# Tuning an antibody Fv against a RusA family nuclease

The starting design is an antibody Fv that sits against a largely helical face of its target, a RusA family crossover junction endodeoxyribonuclease from Alphaproteobacteria.

Target sequence: MWPELPIEFNVVGTPVSAQSKNTRAKAEWQEKVLAAAQSEVGYERWALMEERLSVSMYYFPQDPMPGDVDNIVKLTLDALAPNIYTEDHLIDRILVQRFNPEVSFSFADPSDTLVEAMTIGSPVLYVCIDEAPLRDLAQ

Starting design: VH: QVQLVQSGAEVKKPGASVKVSCKGSGYNFTIGFIHWVRQAPGQRLEWIGEIYPEEEVTKYNQKFKGRVTLTVDISASTAYMELSSLRSEDTAVYYCARENVLTGMDIWGQGTLVTVSS VL: DVVMTQSPLSLPVTPGEPASISCRSSQSLLDSNGNTDLNWYLQKPGQSPQLLIYGASNRSSGVPDRFSGSGSGTDFTLKISRVEAEDVGVYYCMQSLADPDTFGQGTKVEIK

The two are predicted to dock like this:
Amino acid sequence: MWPELPIEFNVVGTPVSAQSKNTRAKAEWQEKVLAAAQSEVGYERWALMEERLSVSMYYFPQDPMPGDVDNIVKLTLDALAPNIYTEDHLIDRILVQRFNPEVSFSFADPSDTLVEAMTIGSPVLYVCIDEAPLRDLAQ
Amino acid sequence: QVQLVQSGAEVKKPGASVKVSCKGSGYNFTIGFIHWVRQAPGQRLEWIGEIYPEEEVTKYNQKFKGRVTLTVDISASTAYMELSSLRSEDTAVYYCARENVLTGMDIWGQGTLVTVSS
Amino acid sequence: DVVMTQSPLSLPVTPGEPASISCRSSQSLLDSNGNTDLNWYLQKPGQSPQLLIYGASNRSSGVPDRFSGSGSGTDFTLKISRVEAEDVGVYYCMQSLADPDTFGQGTKVEIK
């Protein structure tokens, strides 16, 4: 029926900005995002249509990422509608963070999918779709 | 179910124009390209052009330049091909197809027969 | 324009036997990313074309494994290991490296 939340997947490659003039590169990125998501949830599952959603994106570039971190967001989220969630307005929270190669970081309790992203090697985008949090919110 | 559904057959006189529609459903209409391809009776497939729906960026086979216009209505998930100054050799079945840029034209419309006769 | 040349143009086959279709391009189809921009399409009688093979050798989703593609540069082959009645139709190769996209003449596969 519906996929169980959270939905987690990794997209190998370099995200493309919606402002890019390279239409084929934009289409390629979106097809990669959708394919990775559908491989995780299956092609026969219904799209999320009632949940309020939070989407977290962790990007691990191979070289220091040029431009603004929010360049990752629009094409990636657009690619997931309507197959994964019916509409973008279901998303109440977006988290995006990039980890340039020279940055030290640690995750307190990473999921298996997030560990896999760090093992695959860069460039890779980790994506997690979950219910939007309403309690015990962090600053 | 992913599909492309085209408008019905047309009969036109030389010098007229035709506008064929192609409605997509079951996928994100803004991902990928919509191509137009025609097939005259007994002939090979012939590429007309492509459109990237999100930005209406087009590319045309130069053979048709000046006579063909590709457009989209994103809110209706519909692509259009308009061919003007019709000639008898434009008699063909006109297909729209969605390109998955990682593979190819993996979804095709049912085709629209356009007959041009005097 | 890149010229795509298929042979044979007509291929009568006995069910259960193999079939082989050749496609040659007037220039190399290897792109700058190392991909080969050659696809195979099947048009069954009365139907729209359907994608069989992309990138010279990759089967599209749902295509039976009796279909295989091979080749590089300018010479390509589509093979059907054991032809079934549902495989009848016209097979086209297509290049997408250079504008405009161009198709071969088609190979009509029929049951004899």

All structures and effects on binding here are computed predictions, not measurements. Binder residues are marked HC (heavy chain) or LC (light chain) and numbered sequentially along each chain, not by an antibody scheme.

At the start, the heavy chain makes the contacts. In CDR-H1, HC N28 hydrogen-bonds to the backbone of target D78 and A81, HC I31 nestles among target Q30, E31, L34 and A79, and HC F33 rests on target T23 and R24. In CDR-H2, HC Y52 and V57 also meet target T23, HC E54 lies near target D78, and HC E55 forms a salt bridge with target K26.

HC E50 and E99 both pair with target R24. In CDR-H3, HC R98 and N100 engage target E31, while HC V101 and L102 cover the target helix between A27 and K32.

## HC E54R and LC N35K

The first variant combines HC E54R with LC N35K, and predicted binding is improved. The original glutamate holds a negative charge close to target D78. Arginine turns that pairing into a salt bridge and lays its long side chain against target L75, although it also approaches the positive target K74.

LC position 35, in CDR-L1, has no lasting contact before or after. The charge reversal is therefore the likelier cause, though the swaps are not tested separately. Both are carried forward.

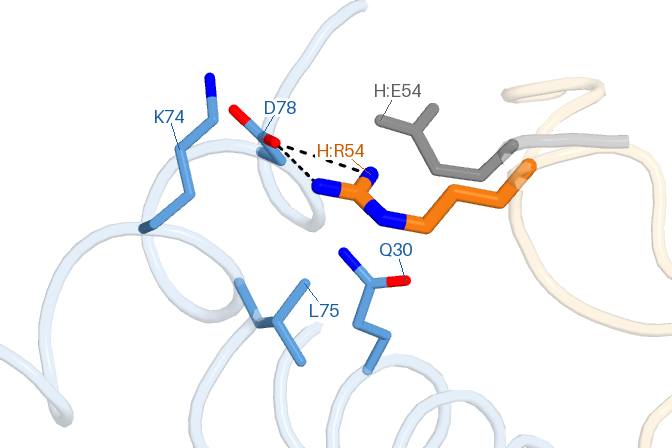
HC E54R beside target Q30, K74, L75 and D78, with the old side chain in gray, the new one in orange and target residues in blue. Here and below, any dashes link polar atoms that lie close in one sampled model; only those that persist from model to model count as bonds in the text.

## HC F33E

With HC F33E, the variant ranks far below the best design so far. Phenylalanine offers a broad, flat surface to target T23 and R24. Glutamate might seem a natural partner for that arginine, but the variant cannot be placed reliably on the target, so its contacts are unknown. Plausibly, target R24 is already served by HC E50 and E99, and another acid crowds them while giving up the ring's packing. HC F33 stays.

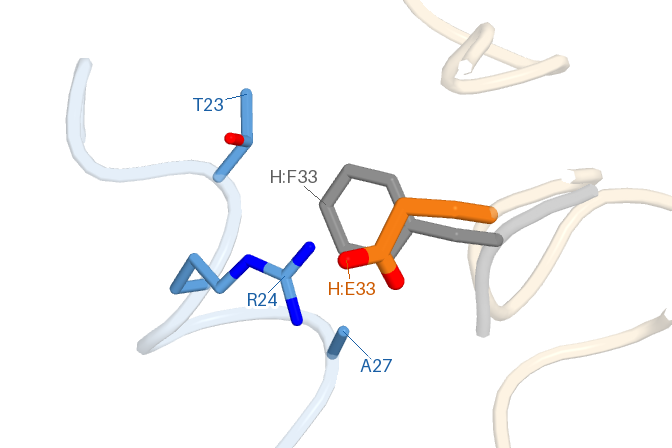
HC F33E near target T23, R24 and A27, with the variant overlaid on the earlier design's pose.

## HC N100Y and HC V101E

Two neighbors in CDR-H3 change together, HC N100Y and HC V101E, and predicted affinity falls steeply. The asparagine hydrogen-bonds to target E31, and the valine lies against target A27, E28 and E31.

No dependable structure emerges for this complex. Chemistry suggests that the new glutamate is repelled by the acidic patch and that tyrosine is too bulky for the asparagine's place. Either could be responsible, and neither is kept.

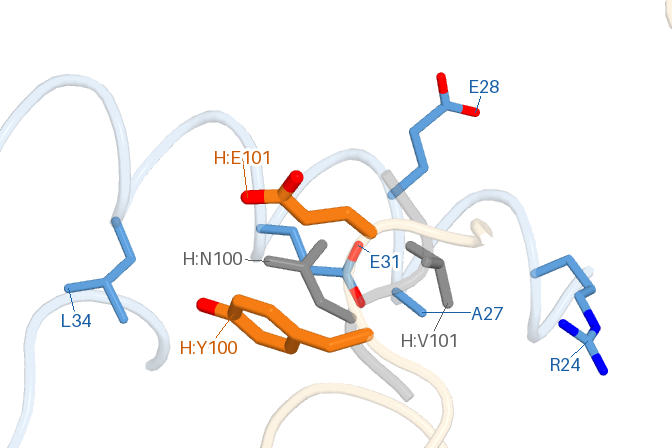
HC V101E and HC N100Y with target R24, A27, E28, E31 and L34.

## HC F33E, HC R54E and HC E55F

A variant carrying HC F33E, HC R54E and HC E55F is predicted to bind far more weakly. It gives up the ring on target T23 and R24 along with the side chains that bridge to target D78 and K26, and its position on the target is uncertain. Because HC F33E causes a large drop by itself, this result says little about the other two swaps. All three are discarded.

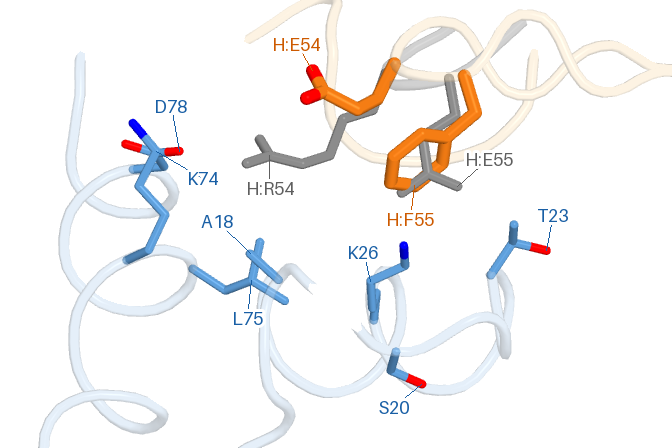
HC R54E and HC E55F, superimposed on the earlier design's pose, with target A18, S20, T23, K26, K74, L75 and D78.

## HC R54K and HC N100R

Pairing HC R54K with HC N100R reduces predicted binding. Lysine preserves the salt bridge to target D78 but not the packing against target L75. The new arginine touches target E31 without forming the salt bridge one might expect, and the asparagine's hydrogen bond is gone.

Nearby contacts change too: HC R98 loses its bridge to target E31, which instead accepts backbone hydrogen bonds from HC V101 and L102. Placing opposite charges side by side does not guarantee that they pair. The best design so far is unchanged.

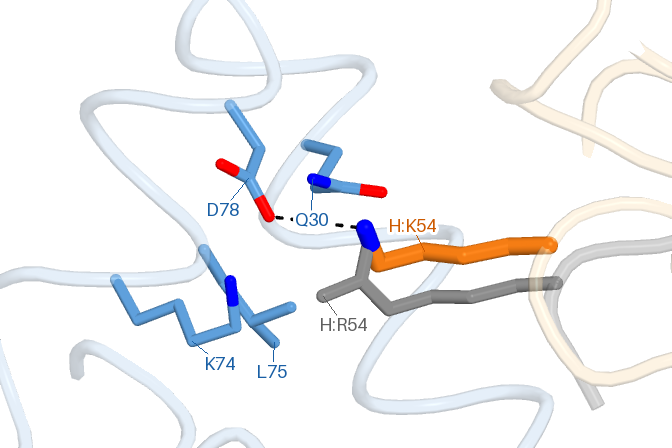
HC R54K with target Q30, K74, L75 and D78.

## HC E55D

The single swap HC E55D ranks higher than the best design so far. Both acids form a salt bridge from CDR-H2 to target K26, so the contacts alone do not explain the gain. Aspartate is one methylene shorter and may hold the same pairing with less flexibility to give up. It is carried forward with HC E54R and LC N35K.

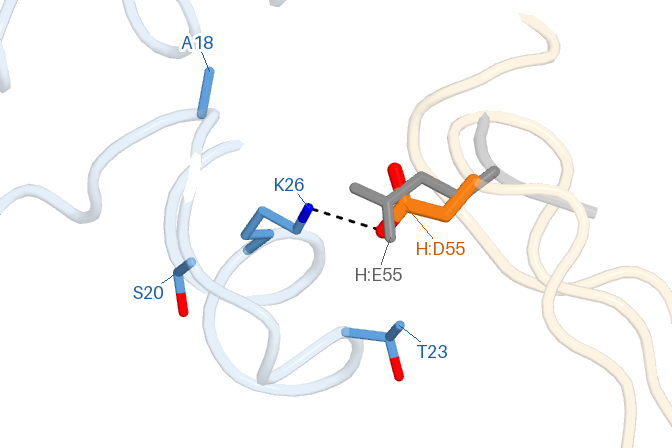
HC E55D among target A18, S20, T23 and K26.

## HC I31K

HC I31K is predicted to destabilize the complex severely. Isoleucine fits against target Q30, E31 and A79, whereas lysine only grazes target E31 and L34. The binder shifts, HC N28 loses its hydrogen bonds to the backbone of target D78 and A81, and HC K59 ends up near the similarly charged target R24.

A new hydrogen bond from HC D55 to target T23 does not make up the difference. The compact, nonpolar isoleucine appears to help seat CDR-H1, and it is retained.

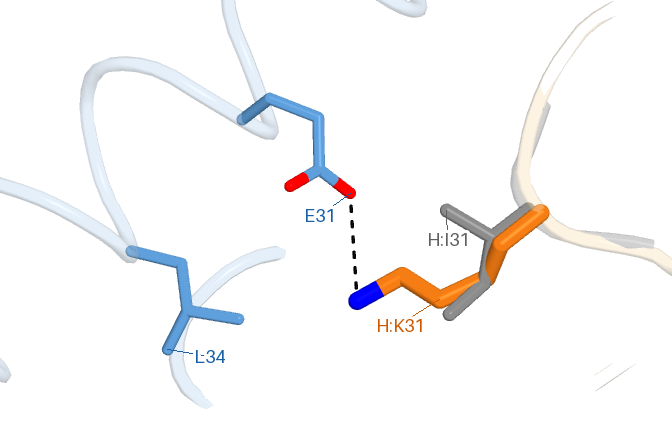
HC I31K with target E31 and L34, the old binder overlaid on the new pose.

## HC N28W and HC Y52E

Predicted binding is greatly reduced by HC N28W together with HC Y52E.

Tryptophan cannot reproduce the way the small asparagine amide bonds to the backbone of target D78 and A81. Glutamate removes the ring lying over target T23 and K26. With no trustworthy model of the bound variant, either loss could account for the result, and both swaps are dropped.

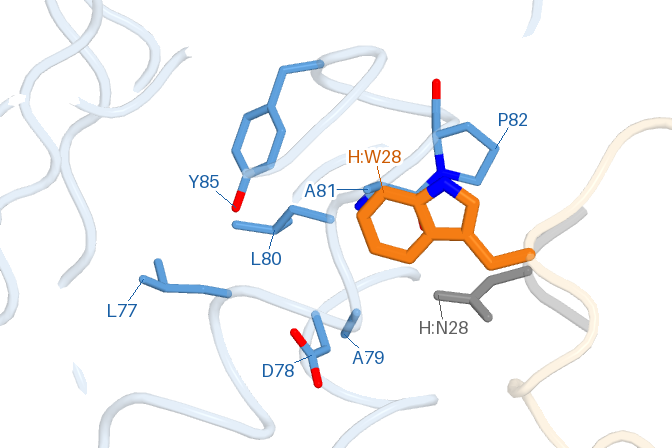
HC N28W, placed on the earlier design's pose, with target L77, D78, A79, L80, A81, P82 and Y85.

## HC T103I, LC D37R and LC D101Y

When HC T103I, LC D37R and LC D101Y are made together, predicted affinity rises. None of the original residues contacts the target consistently. Now LC Y101 reaches from CDR-L3 to hydrogen-bond with target R24, while HC I103, in CDR-H3, remains out of steady contact.

There are apparent costs: LC R37, in CDR-L1, brings a positive charge near target R24, and HC R98 loses its salt bridge to target E31. The tyrosine is the most visible gain, but the others could help by shaping the loops, so the credit belongs to the set. All three join the best design so far.

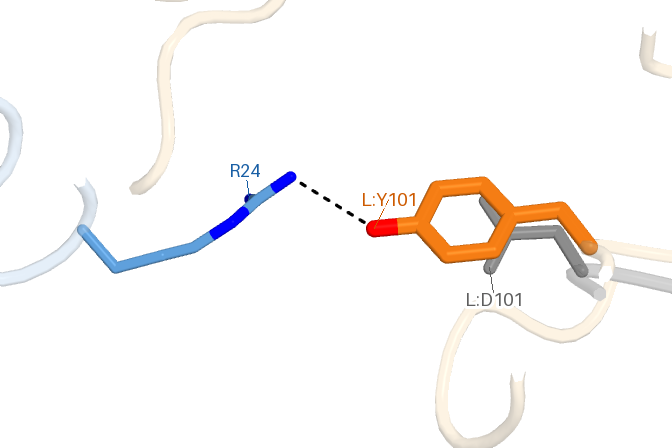
LC D101Y beside target R24.

## HC R54Q, HC D55E and LC L30V

The variant with HC R54Q, HC D55E and LC L30V ranks lower. Neutral glutamine cannot form the salt bridge to target D78 and only brushes target Q30 and L75. HC E55 still pairs with target K26, but it undoes an earlier improvement. LC position 30, in CDR-L1, has no regular contact either way. Both heavy-chain swaps probably contribute, and the variant is set aside.

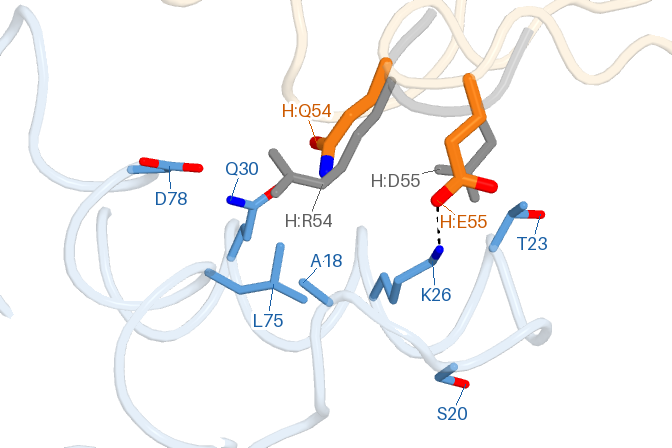
HC R54Q and HC D55E with target A18, S20, T23, K26, Q30, L75 and D78.

## HC I31H and LC R37P

HC I31H plus LC R37P sends predicted affinity sharply down. Histidine keeps the contact with target A79 but loses those with target Q30 and E31. Proline removes the like charge near target R24, though its rigid backbone may disturb CDR-L1.

HC Y52 gains a hydrogen bond to target Q30, without rescuing the variant. The result agrees with HC I31K in suggesting that isoleucine's fit matters, although the proline may share the blame. Neither swap is adopted.

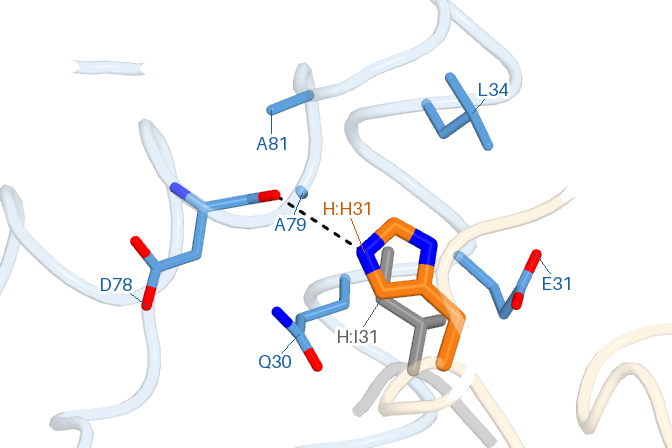
HC I31H with target Q30, E31, L34, D78, A79 and A81.

## HC R54K, HC D55E and HC N100R

Here HC R54K and HC N100R return alongside HC D55E, and the variant is predicted to bind much more weakly. The salt bridges to target D78 and K26 survive, but the packing on target L75 and the side-chain hydrogen bond to target E31 are lost again.

Elsewhere, HC N28 lets go of the target D78 backbone, HC Y52 leaves target K26 and HC V57 leaves target T23. Matching charges seems insufficient when the surrounding fit loosens. The best design so far stands.

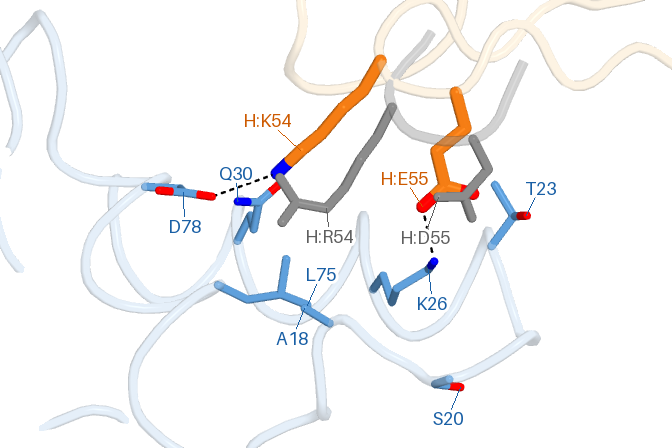
HC R54K and HC D55E near target A18, S20, T23, K26, Q30, L75 and D78.

## HC D55N

On its own, HC D55N greatly reduces predicted binding. Asparagine has nearly the shape of aspartate without the charge, which makes this an informative comparison. The salt bridge to target K26 gives way to a hydrogen bond with target T23, while HC Y52 loses contact with target K26 and HC I31 with target A79.

New contacts, including a salt bridge from LC K35 to target E28, do not compensate. The negative charge appears important, and HC D55 remains.

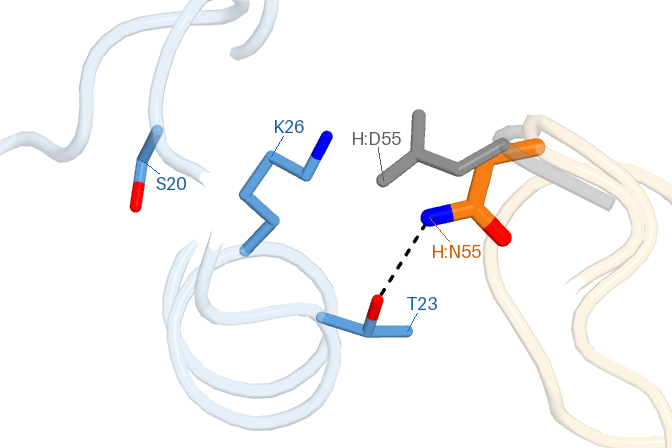
HC D55N with target S20, T23 and K26.

## HC F33Y and HC Y52F

HC F33Y adds a hydroxyl to one ring and HC Y52F removes one from another, and together they rank lower. HC Y33 gains hydrogen bonds to target T23 and the backbone of target R24, but no longer lies against target A27. HC F52 keeps the tyrosine's contacts with target T23, K26 and A27.

The contacts give no clear reason for the decline. Burying a hydroxyl costs its bonds to water, which the new bonds may not repay. The original rings are kept.

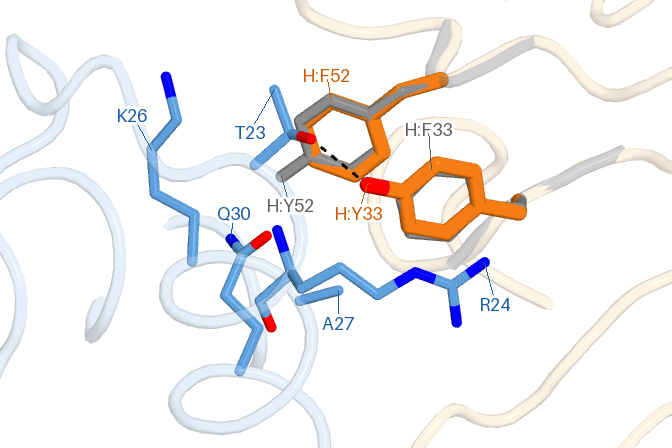
HC F33Y and HC Y52F with target T23, R24, K26, A27 and Q30.

## LC L97V

With LC L97V, predicted binding is essentially unchanged. Neither leucine nor the smaller valine makes a persistent target contact from this CDR-L3 position, which fits the neutral result. The swap is not carried forward.

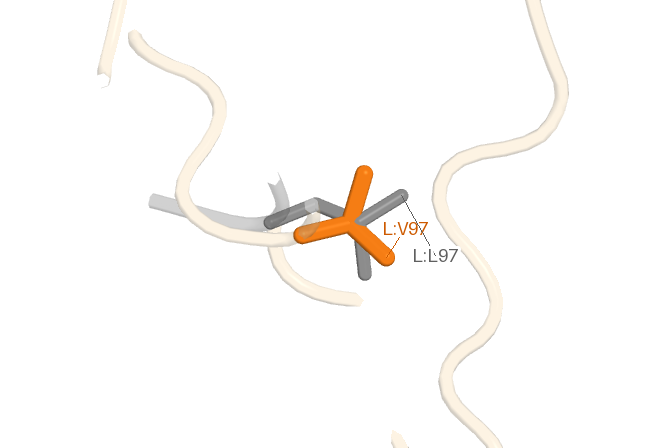
LC L97V, with no target residue near enough to be drawn.

## HC R54D and HC L102K

Combining HC R54D with HC L102K is predicted to destabilize the complex strongly. Aspartate hydrogen-bonds to target Q30 but puts a negative charge back against target D78. Lysine might be expected to find target E28 or E31, yet it makes no stable contact, and the leucine's packing across target E28, E31 and K32 disappears. Repulsion and lost packing are both plausible causes, and neither swap is retained.

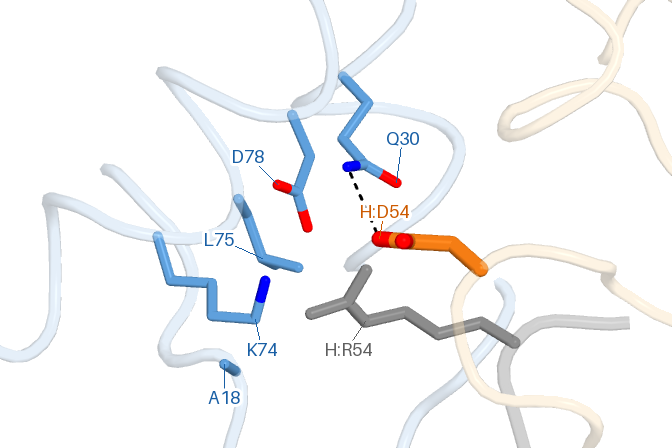
HC R54D with target A18, Q30, K74, L75 and D78.

## HC R54L, HC D55E and LC Y101L

After the swaps HC R54L, HC D55E and LC Y101L, predicted affinity falls. HC L54 gives up the salt bridge to target D78 and, despite being hydrophobic, hardly reaches target L75. HC E55 maintains the bridge to target K26 with the less favored acid, and LC L101 loses the hydrogen bond to target R24. Any of these could contribute, and none is kept.

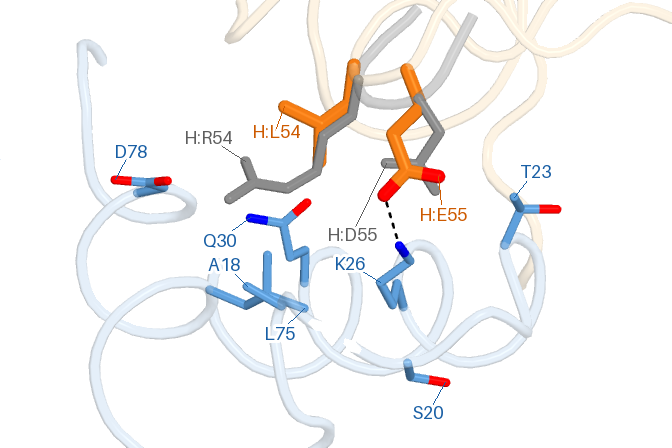
HC R54L and HC D55E alongside target A18, S20, T23, K26, Q30, L75 and D78.

## The final design

The best design overall carries HC E54R, E55D and T103I with LC N35K, D37R and D101Y. It ranks far above the starting design, and its interface is predicted with confidence.

Final sequence: VH: QVQLVQSGAEVKKPGASVKVSCKGSGYNFTIGFIHWVRQAPGQRLEWIGEIYPRDEVTKYNQKFKGRVTLTVDISASTAYMELSSLRSEDTAVYYCARENVLIGMDIWGQGTLVTVSS VL: DVVMTQSPLSLPVTPGEPASISCRSSQSLLDSNGKTRLNWYLQKPGQSPQLLIYGASNRSSGVPDRFSGSGSGTDFTLKISRVEAEDVGVYYCMQSLADPYTFGQGTKVEIK

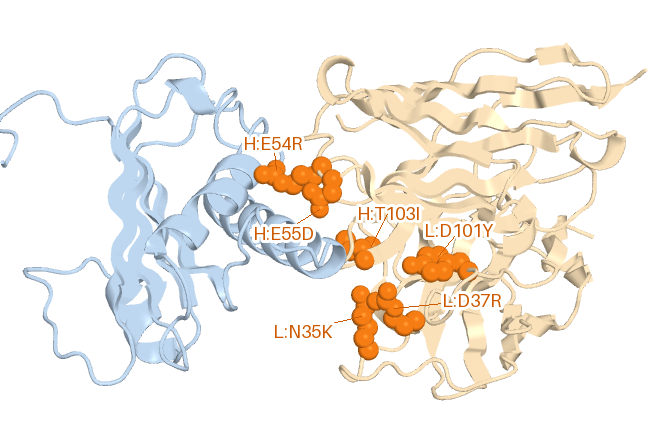
The whole final complex, with the target in pale blue, the binder in pale orange and side chains that differ from the start as orange spheres.

## What this target wants from a binder

The predictions favor adjacent, opposite charges in CDR-H2: arginine at HC 54 to pair with target D78 and lie against target L75, and aspartate at HC 55 for target K26. The evidence is cleanest at HC 55, where single swaps put aspartate above glutamate and far above asparagine. Target R24 is met by the acids HC E50 and E99 and by a tyrosine at LC 101, whose benefit is seen only alongside other swaps.

Around these, the favored design keeps aromatic rings at HC 33 and 52, branched nonpolar side chains at HC 31, 101 and 102, and small hydrogen-bonding amides at HC 28 and 100.

The predictions argue against an acid facing target D78, a neutral residue at HC 55, and trading a close-fitting nonpolar side chain for a charged one merely because an opposite charge is nearby. On this surface, they favor charge pairs that leave the packing intact.